Side-chain substitutions in a minibinder for UbiX

The target was the bacterial flavin prenyltransferase UbiX.

Target sequence: MARKRRIVIGVTGASGTIYAIDLMKKLKTIENVETHVVFSAWAKKNLQLETKMSLAEIKELADYFYSDNDLGATIASGSFLTDGMVIVPASMKTVASIAVGIGDNLISRAADVTLKEQRKLIMVPRETPLNTIHLENMTKLSKMGVQMIPPIPAFYNHPETIQDLVDHQTMKELDALRIDNEIGGRWEGI

Starting binder sequence: SDANDEDTLEYIMGQYGVETKEQLLDVMLEDAEDVKAMGDPGFLKFIEDLEEAAELTRKFIERHQ

Predicted complex (target, then binder):
Amino acid sequence: MARKRRIVIGVTGASGTIYAIDLMKKLKTIENVETHVVFSAWAKKNLQLETKMSLAEIKELADYFYSDNDLGATIASGSFLTDGMVIVPASMKTVASIAVGIGDNLISRAADVTLKEQRKLIMVPRETPLNTIHLENMTKLSKMGVQMIPPIPAFYNHPETIQDLVDHQTMKELDALRIDNEIGGRWEGI
Amino acid sequence: SDANDEDTLEYIMGQYGVETKEQLLDVMLEDAEDVKAMGDPGFLKFIEDLEEAAELTRKFIERHQ
């Protein structure tokens, strides 16, 4: 019996909750993927401010949902095998905390476990303009193998809607996880 | 189309917290230069995406002056 791929999703207080929702919706359609989702307190507020989705609907999308305060959760342990983690959106506070090794909430603890176990960690930082502190923290994590995928608009695939831009970002995240997907046509030259 | 491109640019301007396309261009170029100065090959794709978005923004501005 093939083990499901377990993907941890941390949602933090940066603007862009729609990116997290799109990732969850896309992963829900993919066979043999199990999602383990954590929303920070500020991410729960952003969900209400930025989207029409309730927390109850988010819990229905997730295979497992955890409180960010639950440091005893399964995903806080390296003995629970996971296949990667995405932090989307990643606030600069969360980037900084992970860069210096502060694990005082479940999202940062799970990220620390992901790094210690040499599993894929993807971060979607949402901040502009970037200052030197932001860049130094992002660079440190990048040199540790964290893949930083800031949501940069891609005109070259000729988006017709805002959702097209969001889907393209999700495609980049799934590609980084090496999860096969058919989101948007790939621009590989014809 | 130009209308779709303008809608896209206005969305992006909101994300960047700027009021004009010229301001958007300046921020994108500044971010690209600052990321480039870090000298981290892990950011090469990020830099390329920023520079490409900036170039498309510049071309849109020039077409509509």

Every structure and effect described here was computed by modelling the complex, not measured.

The first candidate applied Y11->E + K21->P + F43->M to the starting binder, the initial baseline. Y11 had rested on target I162 and L165, K21 had no consistent partner, and F43 had sat among target M138, T139, S142 and M148. The combination was predicted to be severely damaging, and no reliable pose emerged. Losing two aromatic rings or placing proline in helix 2 could have been responsible.

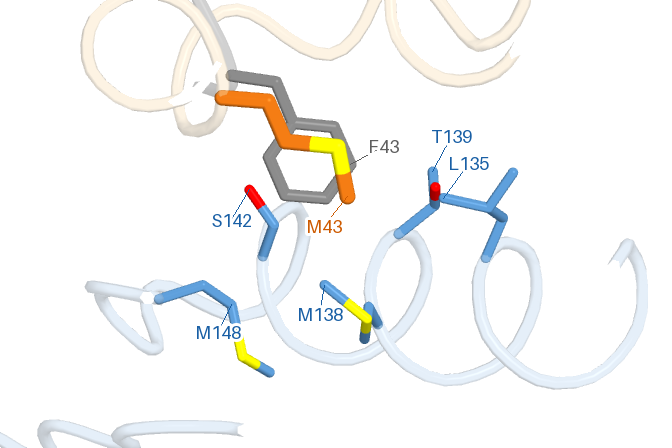
F43->M overlaid on the baseline pose, with the old side chain gray, the new one orange, and target M138, T139, S142 and M148 blue. Dashes in these pictures mark polar contacts in a single prediction; the discussion ignores those that don't recur across predictions.

D31->Q changed a helix 2 aspartate that touched target P129 and hydrogen bonded to target T128 and the L130 backbone. It was predicted to strengthen binding and became the baseline. The glutamine lay against target P129 and L130, while binder Q15 gained a backbone hydrogen bond to target T128. A longer, neutral side chain may have suited this partly hydrophobic loop.

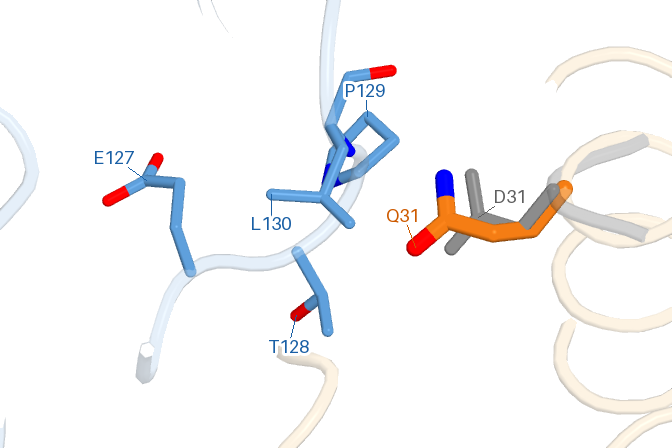
D31->Q beside target T128, P129 and L130.

F46->G removed a helix 3 ring that contacted target L130, P150 and I152. The predicted loss was large, and the binder could not be placed with confidence. Glycine probably left a hydrophobic patch uncovered and loosened the helix.

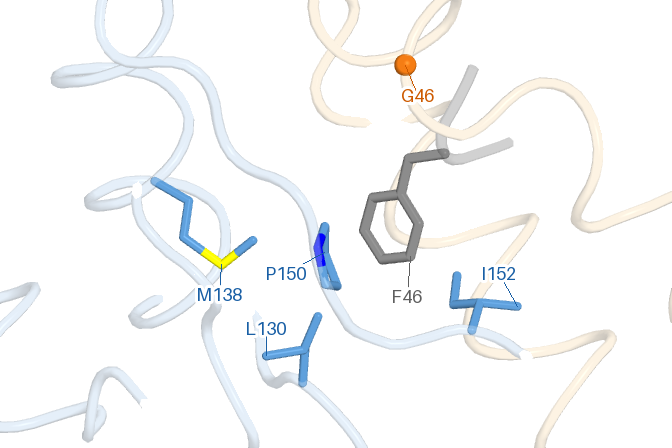
F46->G overlaid on the baseline pose near target L130, P150 and I152.

F46->Y added a hydroxyl to that same ring. This candidate was a poorer predicted binder. Tyrosine kept target P150 and I152 but lost L130, suggesting that a polar tip fitted poorly in this greasy spot.

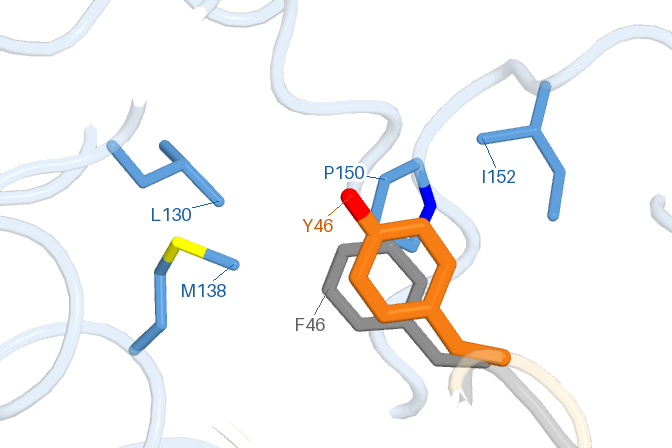
F46->Y with target L130, P150 and I152.

Y16->S shortened a helix 1 residue that leaned on target T128. It was predicted to destabilize the complex greatly. Serine still reached T128, but binder Q15 lost its backbone hydrogen bond there, so the ring may have helped position the helix against the loop.

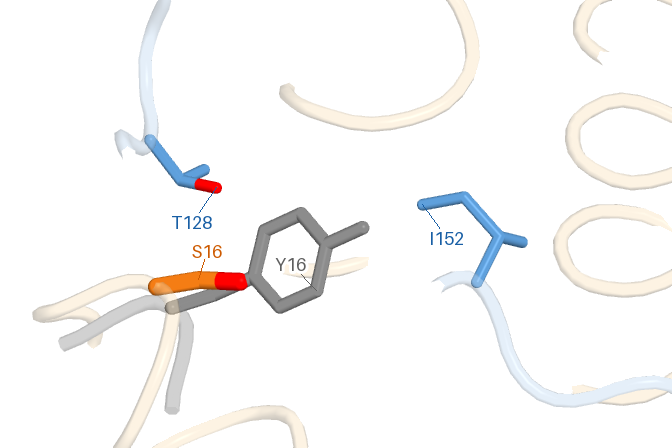
Y16->S near target T128 and I152.

Next came N4->E + I12->L + Q15->K, all in helix 1. On the target, N4 had grazed P159 and E160, I12 had contacted P153 and F155, and Q15 had touched R126 and bonded through its backbone to T128. The result was a much poorer predicted binder with no dependable pose. Altered packing or the new charges might have been the cause, but their effects could not be separated.

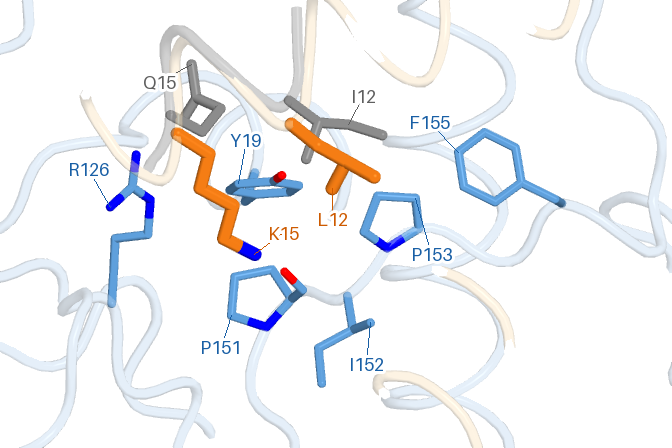
Q15->K and I12->L overlaid on the baseline pose near target R126, P153 and F155.

D34->P replaced a residue that only brushed target L130 and L135. This was predicted to weaken binding sharply, leaving the pose uncertain. Proline cannot donate a backbone hydrogen bond and likely distorted helix 2.

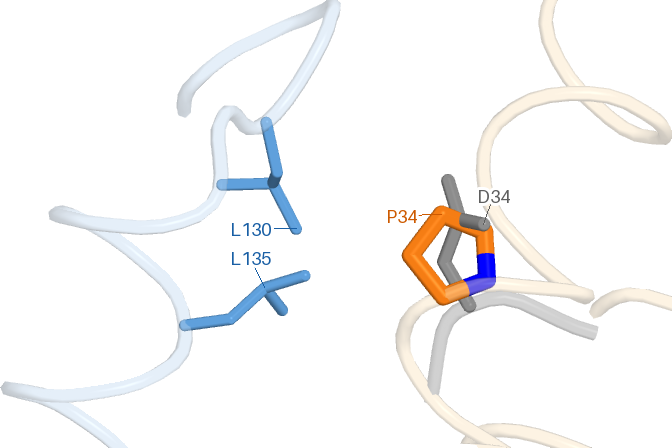
D34->P beside target L130 and L135.

L56->V trimmed a helix 3 side chain resting on target F155. The substitution was predicted to be advantageous and was carried forward. Valine kept that contact, binder E52 gained a hydrogen bond to the backbone of target Y156, and binder L50 eased off target I152. The smaller residue perhaps let the helix settle differently against the target loop.

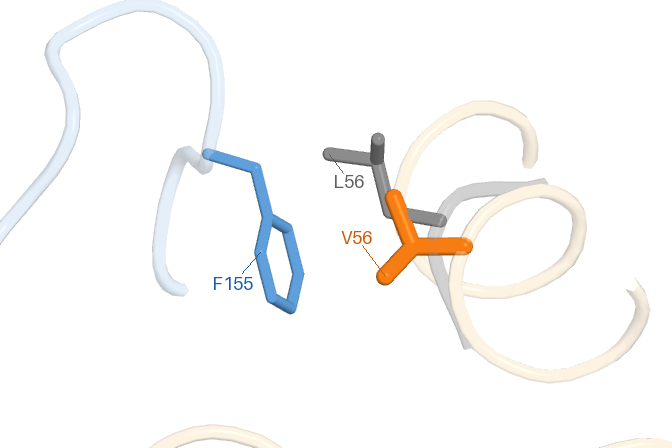
L56->V next to target F155.

Y16->L exchanged the tyrosine, by then touching target T128 and P129, for an aliphatic residue. A large predicted loss followed. Leucine retained only T128, and binder Q15 switched its hydrogen bonding from target T128 to R126. Together with the serine result, this suggested that the position needed tyrosine's shape or reach, beyond simple hydrophobicity.

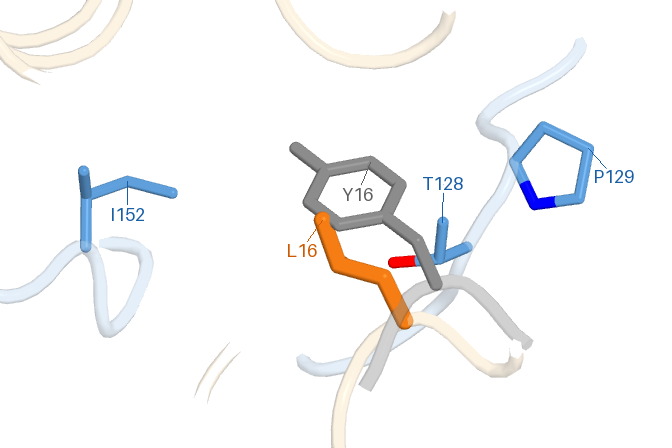
Y16->L with target T128, P129 and I152.

L50->F enlarged a helix 3 residue in marginal contact with target I152. It was predicted to be damaging. The ring did pack against I152, while binder A53 lost touch with target F155. These contacts gave no clear explanation, though the extra bulk may have shifted the helix.

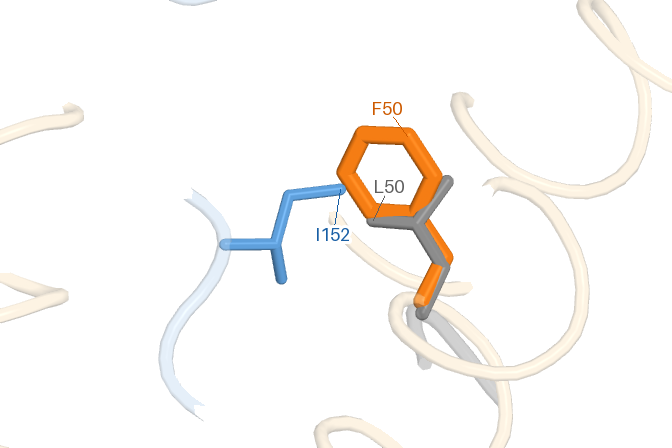
L50->F beside target I152.

D40->E lengthened a binder loop residue that touched target T139 and hydrogen bonded to S142. It was predicted to be tolerated, with no clear change, and the baseline stood. Glutamate kept both interactions and added a salt bridge to target K143. Binder L9 and A53 lost contact with target F155, possibly offsetting that addition.

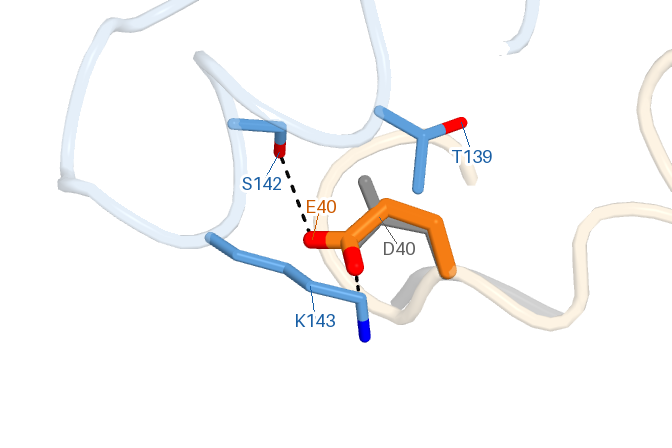
D40->E with target T139, S142 and K143.

D7->M altered a helix 1 position that had no regular contact with the target. It was predicted to stabilize the complex and joined the baseline. Methionine stretched along target P159, E160, T161 and I162, and binder N4 settled against E160. A flexible, nonpolar chain probably extended the buried surface, and removing a negative charge near target E160 may also have helped.

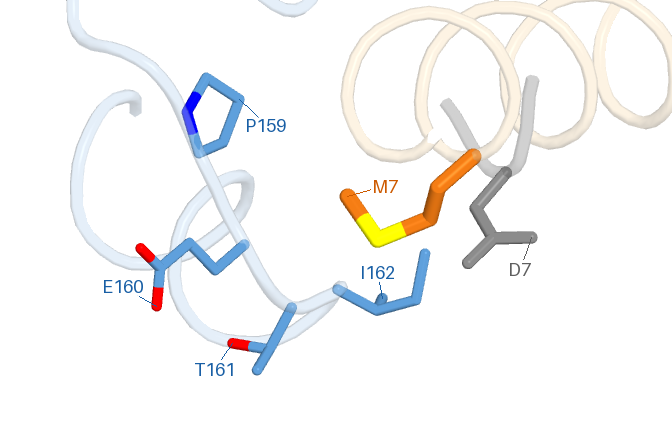
D7->M alongside target P159, E160, T161 and I162.

D34->L + V35->T + D40->E combined two helix 2 substitutions with the loop glutamate. D34 had skimmed target L135, V35 had packed against it, and D40 had engaged target T139 and S142. The set gave a predicted gain, and all three were kept. L34 contacted target N131 and L135, T35 only grazed L135, and E40 again paired with target K143. Since D40->E alone had been neutral on an earlier baseline, the leucine was a plausible contributor, but no candidate isolated it.

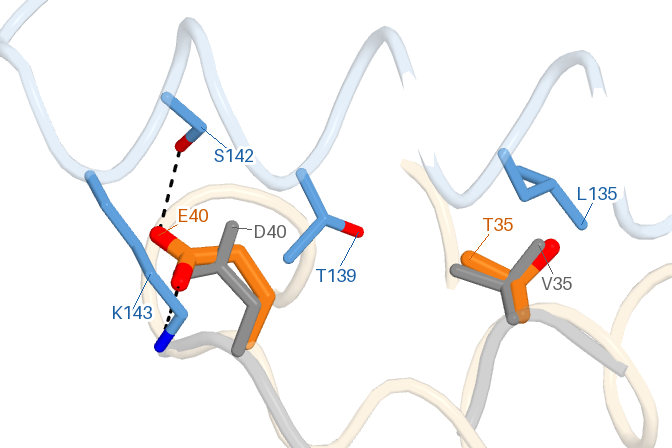
D40->E and V35->T near target L135, T139, S142 and K143.

Y11->V removed a helix 1 tyrosine that hydrogen bonded to target Y19 and lay on target P153, I162 and L165. Predicted binding was essentially unchanged, and tyrosine stayed. Valine held on to I162 and L165, which suggested that this hydrophobic contact mattered more than the hydrogen bond.

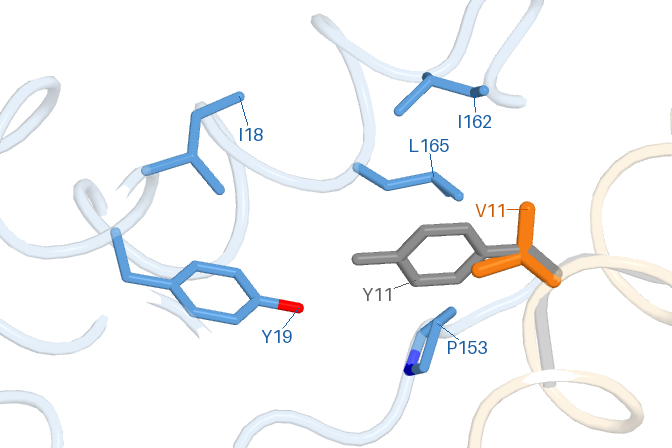
Y11->V among target Y19, P153, I162 and L165.

Q15->Y + M38->Y + E52->Y put a tyrosine in each helix. On the target, Q15 had made its backbone bond to T128, M38 had touched L135 and E136, and E52 had rested on F155 and bonded to the F155 and Y156 backbones. The trio was predicted to weaken binding. Y15 added contacts with target R126, P151 and I152, and Y38 bonded to the backbone of target T132, but Y52 lost both hydrogen bonds. Binder I12, L34 and E40 also gave up some packing, so the rings may together have disturbed the fit.

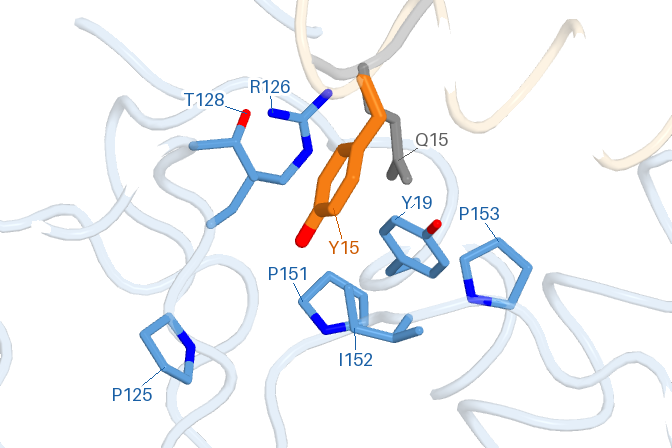
Q15->Y with target R126, T128, P151 and I152.

L50->M changed a leucine that was again resting on target I152. The effect was predicted to be neutral, so the baseline was retained. Methionine kept the contact, and its flexible chain presumably fitted more easily than phenylalanine's rigid ring.

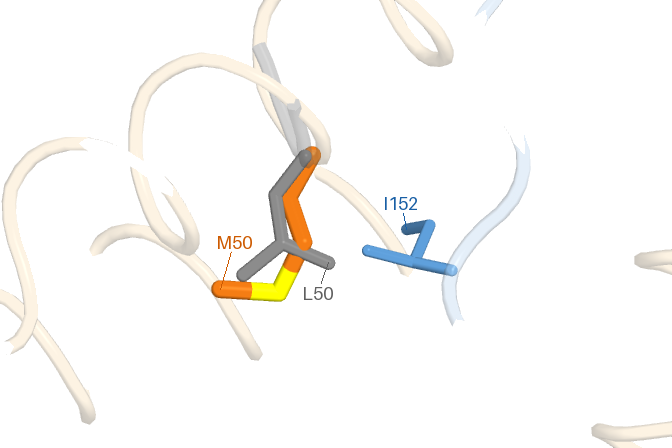
L50->M beside target I152.

E52->V replaced the helix 3 glutamate that touched target F155 and bonded to the F155 and Y156 backbones. It was predicted to be tolerated, with no real advantage, and was not adopted. Valine lost those bonds and scarcely reached F155, implying that they contributed little overall.

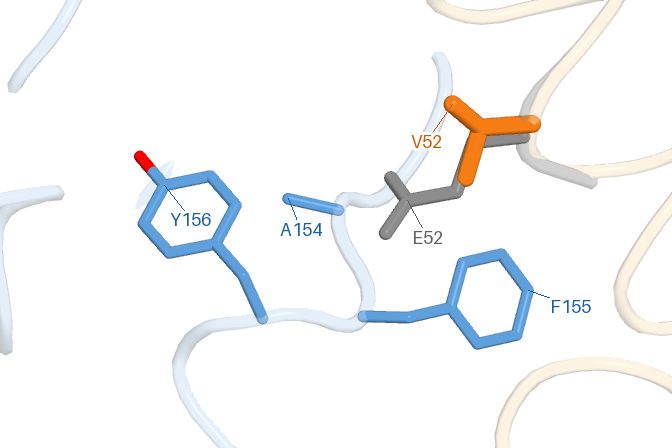
E52->V near target A154, F155 and Y156.

The best design carried D7->M + D31->Q + D34->L + V35->T + D40->E + L56->V. It was a far better predicted binder than the start, with a confidently modelled interface.

Final binder sequence: SDANDEMTLEYIMGQYGVETKEQLLDVMLEQAELTKAMGEPGFLKFIEDLEEAAEVTRKFIERHQ

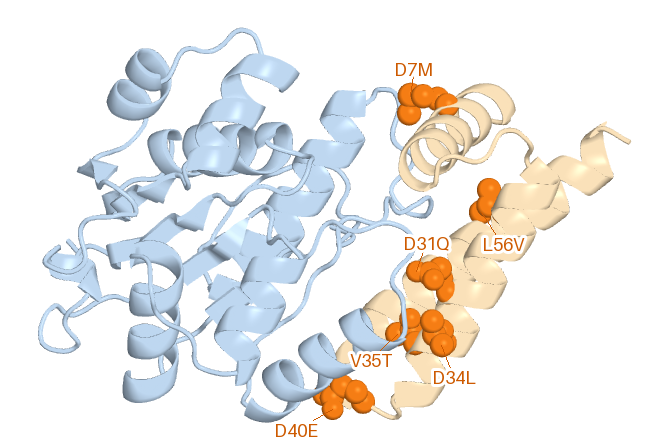
The final complex, with the target pale blue, the binder pale orange and the substituted side chains as orange spheres.

Overall, the predictions favored a binder that covered the target's loops around T128 to L130 and P150 to T161 with well-fitted, mostly nonpolar side chains. The clearest preferences were for binder F46 against target L130, P150 and I152, and binder Y16 against target T128 and P129. They also favored methionine at binder position 7, neutral glutamine over aspartate at 31, and compact valine at 56. Leucine at 34 was favored as part of a group, while binder I12 and F43 covered hydrophobic surface but were never varied alone.

There was more freedom at binder positions 11 (tyrosine or valine), 40 (either acidic residue), 50 (leucine or methionine) and 52 (glutamate or valine), and an extra hydrogen bond or salt bridge did not reliably bring a predicted gain. The predictions argued against smaller side chains at 16, glycine or tyrosine at 46, phenylalanine at 50, and proline within helix 2.